Client: Which surface of the target does this binder cover? The target is an Acb2/Tad1 hairpin domain-containing protein from unclassified Caudoviricetes, and the design is an 84-residue minibinder.

Target sequence: MPHRDLIPPAVKPVPGPRALTPDEIHERFSFHPALSESRRNQHDYVRQLMERTAMALAGNLPNPSRELSLALTALEESMHWANKALALSPDPEAEELISLTPLERAQRAYEAYGAVTGRKNFLGDPMPEWDELGDTIQSAWIAAANIGGTP

Starting binder: SEKVKEAKRILKTIKDPEEAMAHALYLVFNAESDEEFTEASKLAIEYVRRTGNLEIMKMLLLFLADYGGSPIIESLLKEVLAIQ

Modelled complex:
Amino acid sequence: MPHRDLIPPAVKPVPGPRALTPDEIHERFSFHPALSESRRNQHDYVRQLMERTAMALAGNLPNPSRELSLALTALEESMHWANKALALSPDPEAEELISLTPLERAQRAYEAYGAVTGRKNFLGDPMPEWDELGDTIQSAWIAAANIGGTP
Amino acid sequence: SEKVKEAKRILKTIKDPEEAMAHALYLVFNAESDEEFTEASKLAIEYVRRTGNLEIMKMLLLFLADYGGSPIIESLLKEVLAIQ
Repeated sequence: MPHRDLIPPAVKPVPGPRALTPDEIHERFSFHPALSESRRNQHDYVRQLMERTAMALAGNLPNPSRELSLALTALEESMHWANKALALSPDPEAEELISLTPLERAQRAYEAYGAVTGRKNFLGDPMPEWDELGDTIQSAWIAAANIGGTP
Repeated sequence: SEKVKEAKRILKTIKDPEEAMAHALYLVFNAESDEEFTEASKLAIEYVRRTGNLEIMKMLLLFLADYGGSPIIESLLKEVLAIQ
């Protein structure tokens, strides 16, 4: 549990405090400039379709067999190409996200973060509304959301 | 503090800059006092200032912003924001 003394004593610990690793922090914050939800759902549909097909083949063909193994390998390759076709196609929702101003991008990143955390900050306190953050904190979100060459 | 002094010693011996920064961020994320948090954060800030590593800068900004409102956090955020 980090530095409780930095924050006033009304801290309410989450069950079983555990120190976060840098990798866990990186993962938690990696969702902010994610692909559109619609495109993610399309990838999930392709994956689920291929899995159901693989299970049907395995349940209805001789298993194990060389021919089943080859069929499953071909199905995996088919899934790869289907996902590539999705990745190469236009994504209007993602294009809208790219066109946002730096402020709009930061505000969406803040809301996306809240969706992941259940609207709680690192200490478990409720996340403030954007306009309650103050200039320094807003500037930090704006800077962070626009790192990596997005104006 | 003694943890920060040991971390500084270790960071000087690590040749891989990304490994060195991972140790600095570990100290920030696991600090047990305001003194440790401040010292560890300043190590990470110096690393970003020296190297220009944007991913670490992003992680610092988000982590400090999530803590919010104390004067210590805002001072540290201003230091990170001053880095180009």

Consultant: It covers a largely nonpolar helical face, from target T136 through A140, W141 and A144 to I147 just beyond, along with target Y113 and the loop around F122. The binder's fourth and fifth helices make most of the contacts. All structures and outcomes here come from computation, not from measurement.

Client: Each round mutates the parent, the best binder so far. Quick sanity check on Y to L at position 67: gain, loss, or wash?

Consultant: A predicted gain, so it carries forward. On helix 4, leucine rests against target F122 and L123, as tyrosine does. The binder shifts, bringing its F63 onto target F29 and its K78 onto target T136. The smaller side chain may let the surrounding surface settle closer.

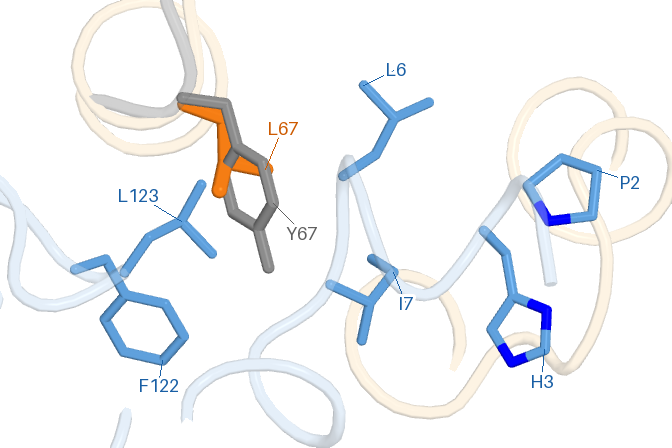
Y to L at position 67 near target F122 and L123, with the old side chain gray, the new one orange and target residues blue. Throughout, dashed lines are the polar contacts of just the one model drawn; the text counts only contacts that most of the models share.

Client: Do F to N at position 29, S to V at position 70 and I to W at position 73 bring about stronger binding than the parent's?

Consultant: No, predicted binding weakens sharply, and the variant has no reliable placement. In the parent, binder F29 on helix 2 touches target I25, while the other two positions make no lasting contact. Trading that ring for a polar amide could hurt, but so could the bulky tryptophan.

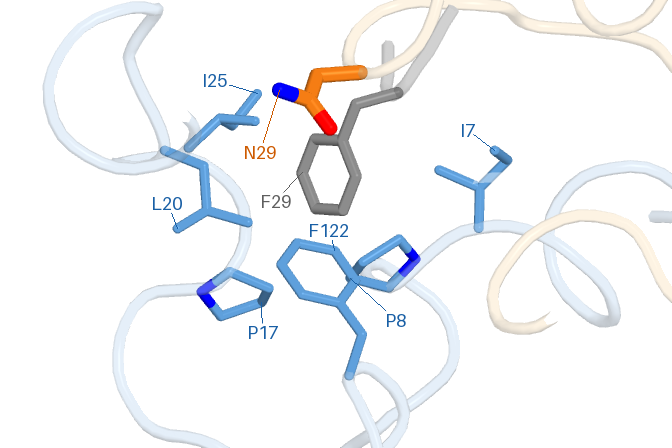
F to N at position 29, overlaid on the parent's pose near target L20, I25 and F122.

Client: Is the variant with L to F at position 54, A to T at position 65 and K to P at position 78 a poorer binder?

Consultant: Yes, predicted much poorer, with no dependable binding geometry. The parent's L54 meets target I147, its K78 meets target T136, and its A65 grazes target I137, A140 and W141. Proline may disrupt helix 5 and threonine may crowd the target helix, though neither is tested alone.

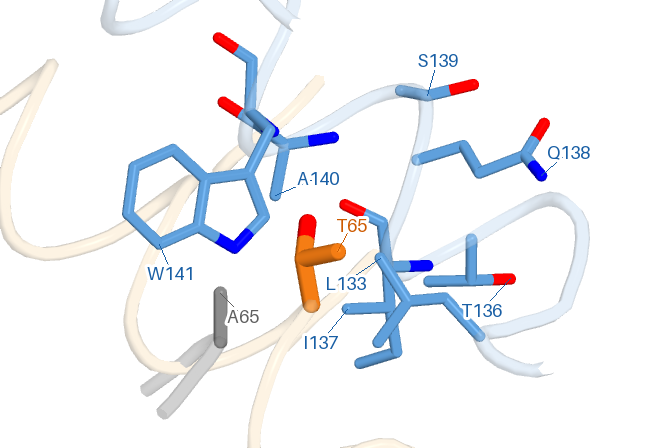
A to T at position 65, overlaid on the parent's pose near target I137, A140 and W141.

Client: With Y to W at position 26, F to Y at position 29 and G to I at position 68, is the variant predicted to be the better binder?

Consultant: No, predicted far worse, and its contacts are uncertain. In the parent, binder Y26 and F29 lie against target P22 and I25 respectively, and the loop residue G68 just reaches target I137. Every replacement adds bulk, and the binder loop may also need glycine's flexibility.

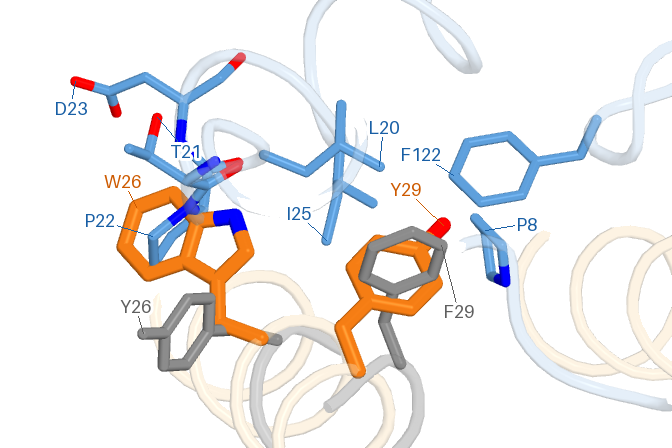
F to Y at position 29 and Y to W at position 26, overlaid on the parent's pose near target P22 and I25.

Client: Gain, loss, or wash for L to F at position 54, M to F at position 59 and F to E at position 63?

Consultant: A large predicted loss, leaving no trustworthy pose. All three sit on helix 4, where the parent's L54 touches target I147, its M59 brushes target H26 and F29, and its F63 lies against target F29 and F122. Putting a charge among those rings is a plausible cause, although the added phenylalanines may contribute.

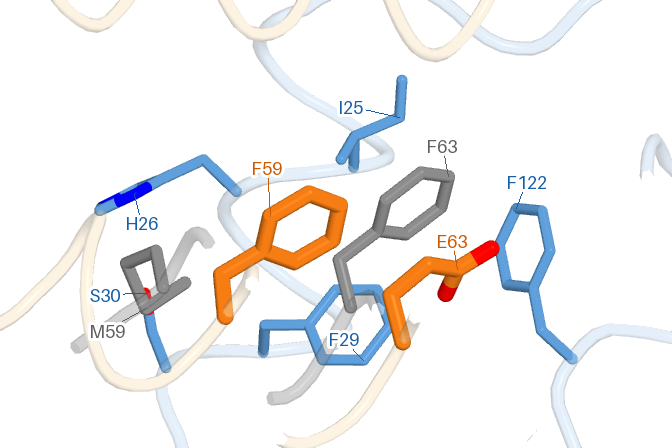
M to F at position 59 and F to E at position 63, overlaid on the parent's pose near target H26, F29 and F122.

Client: Does D to P at position 34 alone bring about stronger binding?

Consultant: No, modelled binding weakens greatly, and the binder cannot be placed with confidence. Binder D34, on helix 3, has no stable contact with the target, so the contacts don't explain this.

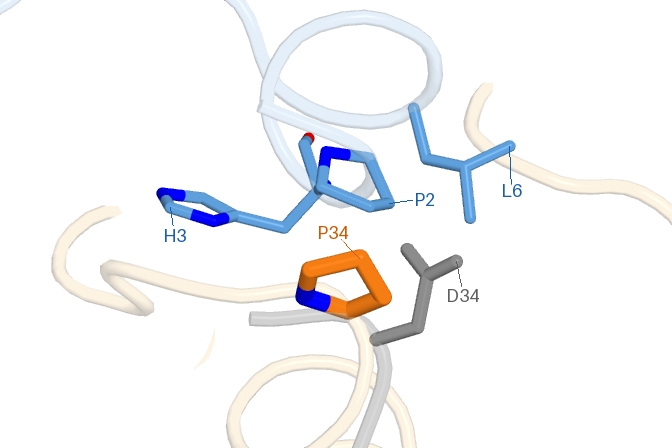
D to P at position 34, overlaid on the parent's pose with target P2, H3 and L6.

Client: Is a variant combining D to P at position 34, L to I at position 62 and I to T at position 72 a poorer binder?

Consultant: No, it is predicted to bind better, and all three mutations enter the parent. The pose moves. Binder I62 keeps leucine's contacts with target F29, W141 and A144, and trades target F31 for Y113. On helix 5, binder T72 newly reaches target I7. Either change could help, and the proline that fares badly alone is evidently tolerated in their company.

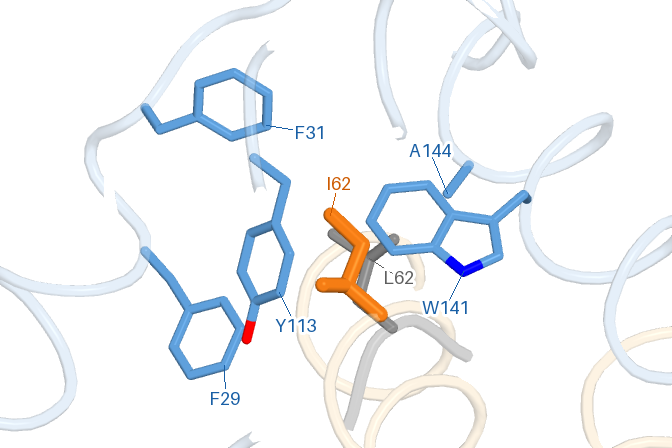
L to I at position 62 among target F29, F31, Y113, W141 and A144.

Client: Is N to Q at position 30, with L to M at position 67 and P to E at position 71, predicted to give the better binder?

Consultant: No, predicted far worse, without a credible docked arrangement. The parent's N30 skims target L20, its L67 touches target L123, and its P71 has no steady partner. Methionine may fit less well, or losing proline may alter the start of helix 5.

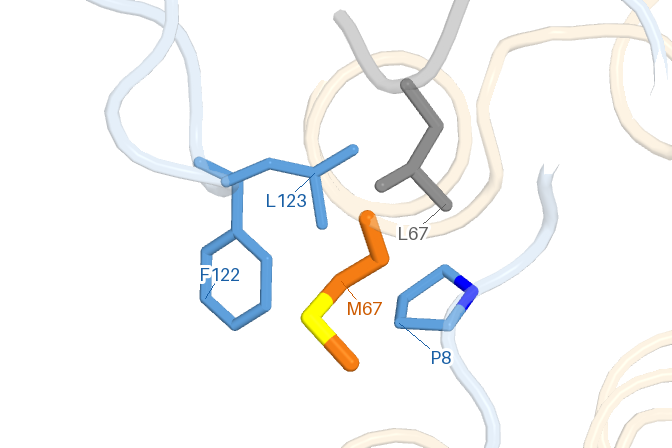
L to M at position 67, overlaid on the parent's pose near target F122 and L123.

Client: Quick check on L to A at position 61, A to G at position 65 and L to T at position 77: gain, loss, or wash?

Consultant: A heavy computed loss, with the placement unresolved. In the parent, binder L61 covers target A140, A143 and A144, binder A65 meets target W141, and binder L77 covers target T136 and A140. Each mutation removes nonpolar surface. The target's alanines are so small that the binder probably has to supply the bulk here.

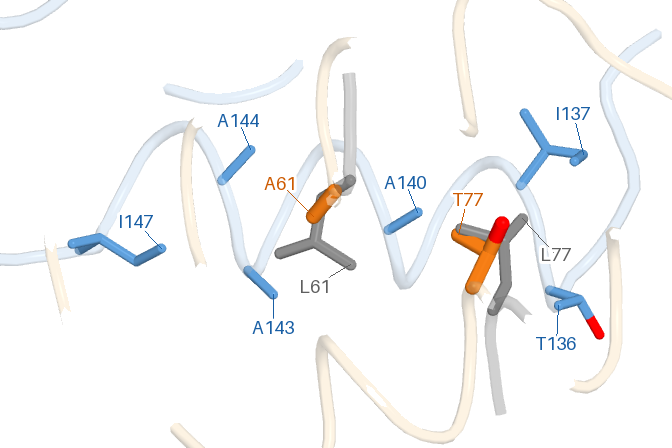
L to A at position 61 and L to T at position 77, overlaid on the parent's pose near target T136, A140, A143 and A144.

Client: Do A to R at position 65, D to H at position 66 and I to L at position 73 strengthen binding?

Consultant: No, binding is expected to be far weaker, and no convincing pose emerges. The parent's D66 hydrogen bonds to target Y113 and the backbone of target F122, which histidine may not manage. Arginine is also a lot to fit beside target W141, and leucine might disturb binder I73's contact with target I7.

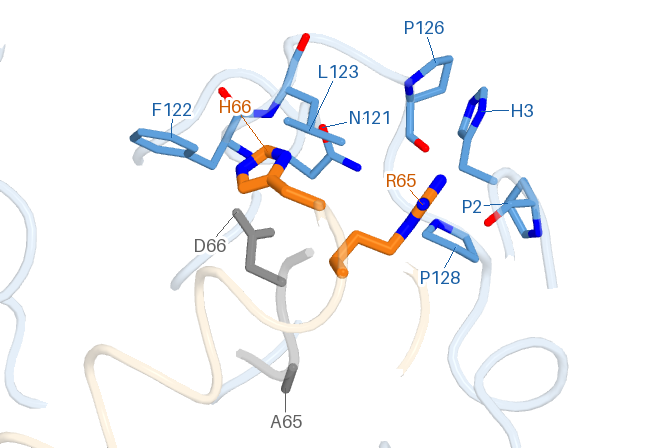
D to H at position 66 and A to R at position 65, overlaid on the parent's pose near target N121, F122 and L123.

Client: Is the variant with Y to V at position 26, S to D at position 33 and L to Q at position 54 a poorer binder than the parent?

Consultant: No, it is a better binder by prediction, and it becomes the parent. Binder Y26 has no steady contact by this stage, whereas V26, in a shifted pose, nestles against target L20, T21 and P22. Binder Q54 retains the contact with target I147, and binder D33 sits in a loop without a partner. A closer fit of helix 2 is a reasonable explanation, but valine's share isn't isolated.

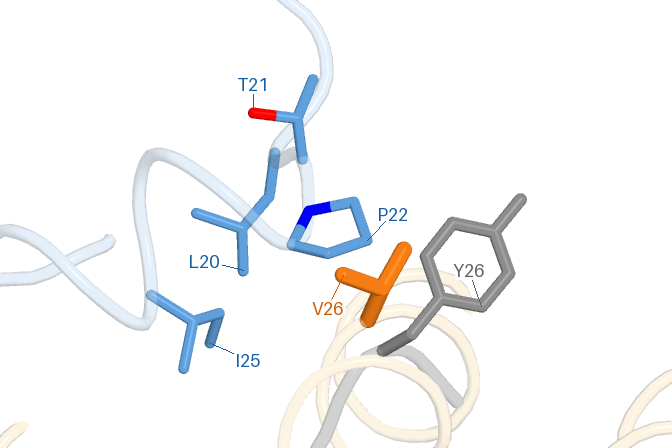
Y to V at position 26 beside target L20, T21, P22 and I25.

Client: Is the variant with only A to S at position 65 predicted to be the better binder?

Consultant: No, predicted worse. Both side chains lightly touch target I137, A140 and W141. The binder shifts, so its L67 gains target F122 while its V26 loses target P22. A hydroxyl is probably poorly accommodated in these mostly nonpolar surroundings.

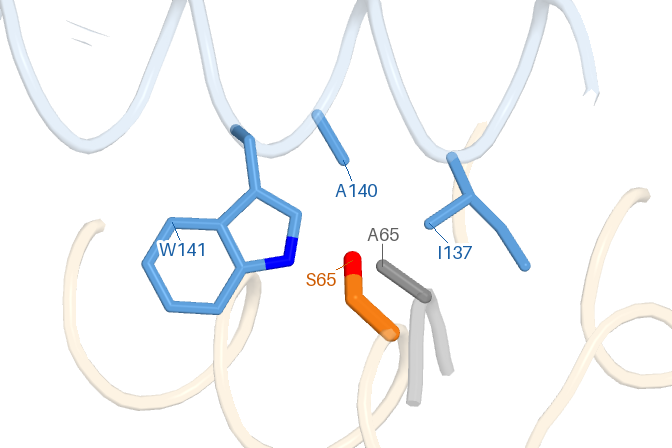
A to S at position 65 beside target I137, A140 and W141.

Client: What about F to Y at position 29, D to S at position 33 and L to Y at position 67: gain, loss, or wash?

Consultant: A large predicted loss. Binder F29 contacts target L20, F122 and L123, but Y29 keeps only F122, and the altered pose takes binder M59 off target F29. Binder Y67 touches target F122 as well as L123, while position 33 stays uninvolved. Tyrosine at 67 has already lost to leucine, so the new hydroxyl at 29 may be only part of the cause.

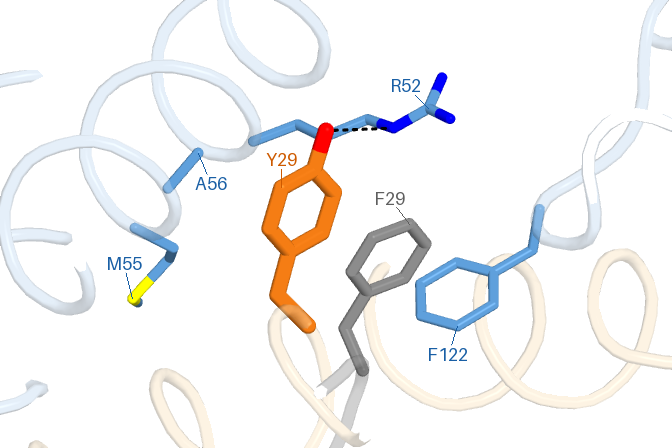
F to Y at position 29, with the old binder overlaid on the new pose and target R52, M55, A56 and F122 drawn.

Client: Do V to H at position 26, D to F at position 33 and F to I at position 63 bring about stronger binding?

Consultant: No, predicted binding weakens. Histidine gives up valine's contacts with target L20, T21 and P22, and binder F33 finds no partner. Binder I63 keeps target F122 but exchanges target I25 for F29, and as the pose moves, binder I62 loses target F29 and A144. Thinner packing in both regions may account for it.

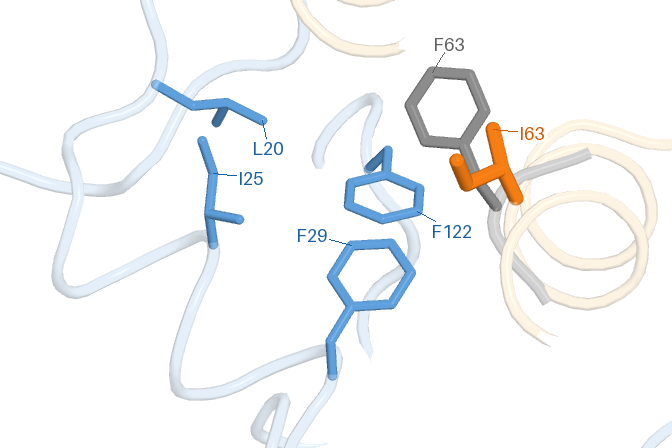
F to I at position 63 near target L20, I25, F29 and F122.

Client: Does D to N at position 66 make a poorer binder?

Consultant: Yes, much poorer in the prediction. In this parent, binder D66 forms a salt bridge with target R28 and hydrogen bonds to target Y113 and the F122 backbone. Asparagine still touches Y113 and F122, but its only hydrogen bond is backbone to backbone with F122. The binder shifts, and its F29, L67 and K78 lose target F122, L123 and T136 respectively. Since the two side chains are nearly the same size, the charged carboxylate appears to be what matters.

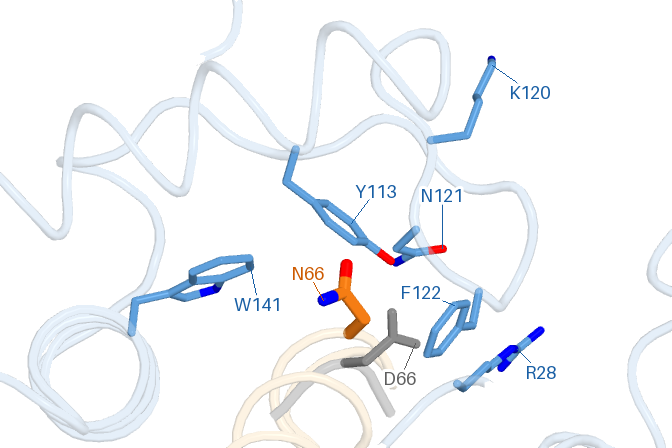
D to N at position 66 among target R28, Y113, N121 and F122.

Client: With D to Y at position 33, F to H at position 63 and A to G at position 65, is the variant predicted to be the better binder?

Consultant: No, predicted far worse. Binder H63 keeps target F122 but loses I25, binder G65 grazes only target I137, and binder Y33 makes no lasting contact. In the shifted pose, target F122 gains binder L67 and loses binder F29. Reduced nonpolar surface on helix 4 is a likely contributor.

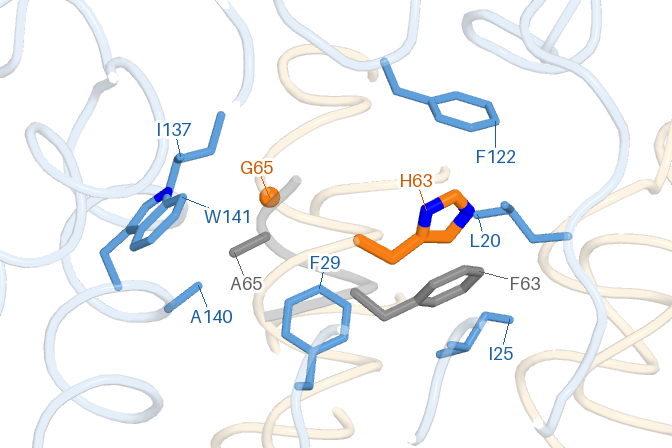
F to H at position 63 and A to G at position 65 near target I25, F122, I137 and W141.

Client: Which design comes out best overall?

Consultant: The current parent, carrying V26, D33, P34, Q54, I62, L67 and T72. It is predicted to bind far better than the starting design, with a confidently modelled interface.

Its sequence: SEKVKEAKRILKTIKDPEEAMAHALVLVFNAEDPEEFTEASKLAIEYVRRTGNQEIMKMLLIFLADLGGSPTIESLLKEVLAIQ

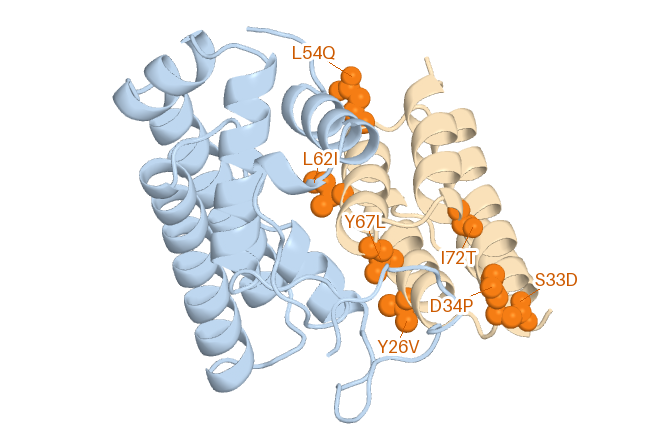
The whole final complex, with the target pale blue, the binder pale orange and side chains that differ from the start as orange spheres.

Client: So what does this target want from a binder?

Consultant: The predictions favor a nonpolar helix 4 with one charged anchor, binder D66, facing target R28, Y113 and the F122 backbone. Around it, they favor leucines at binder positions 61 and 77 over the target's alanine-rich helix, isoleucine at 62 among the target's aromatic rings, phenylalanine at 63, alanine at 65, and leucine over tyrosine at 67. On helix 2, compact V26 and aromatic F29 cover the region around target L20. Binder position 54 can accept a polar glutamine.

They disfavor neutralizing binder D66, adding a hydroxyl at 65, making 29 or 63 more polar, trimming the leucines at 61 and 77, and placing proline at 78. The preferences at 65, 66 and 67 rest on single mutations, while the others come from combinations and are less certain.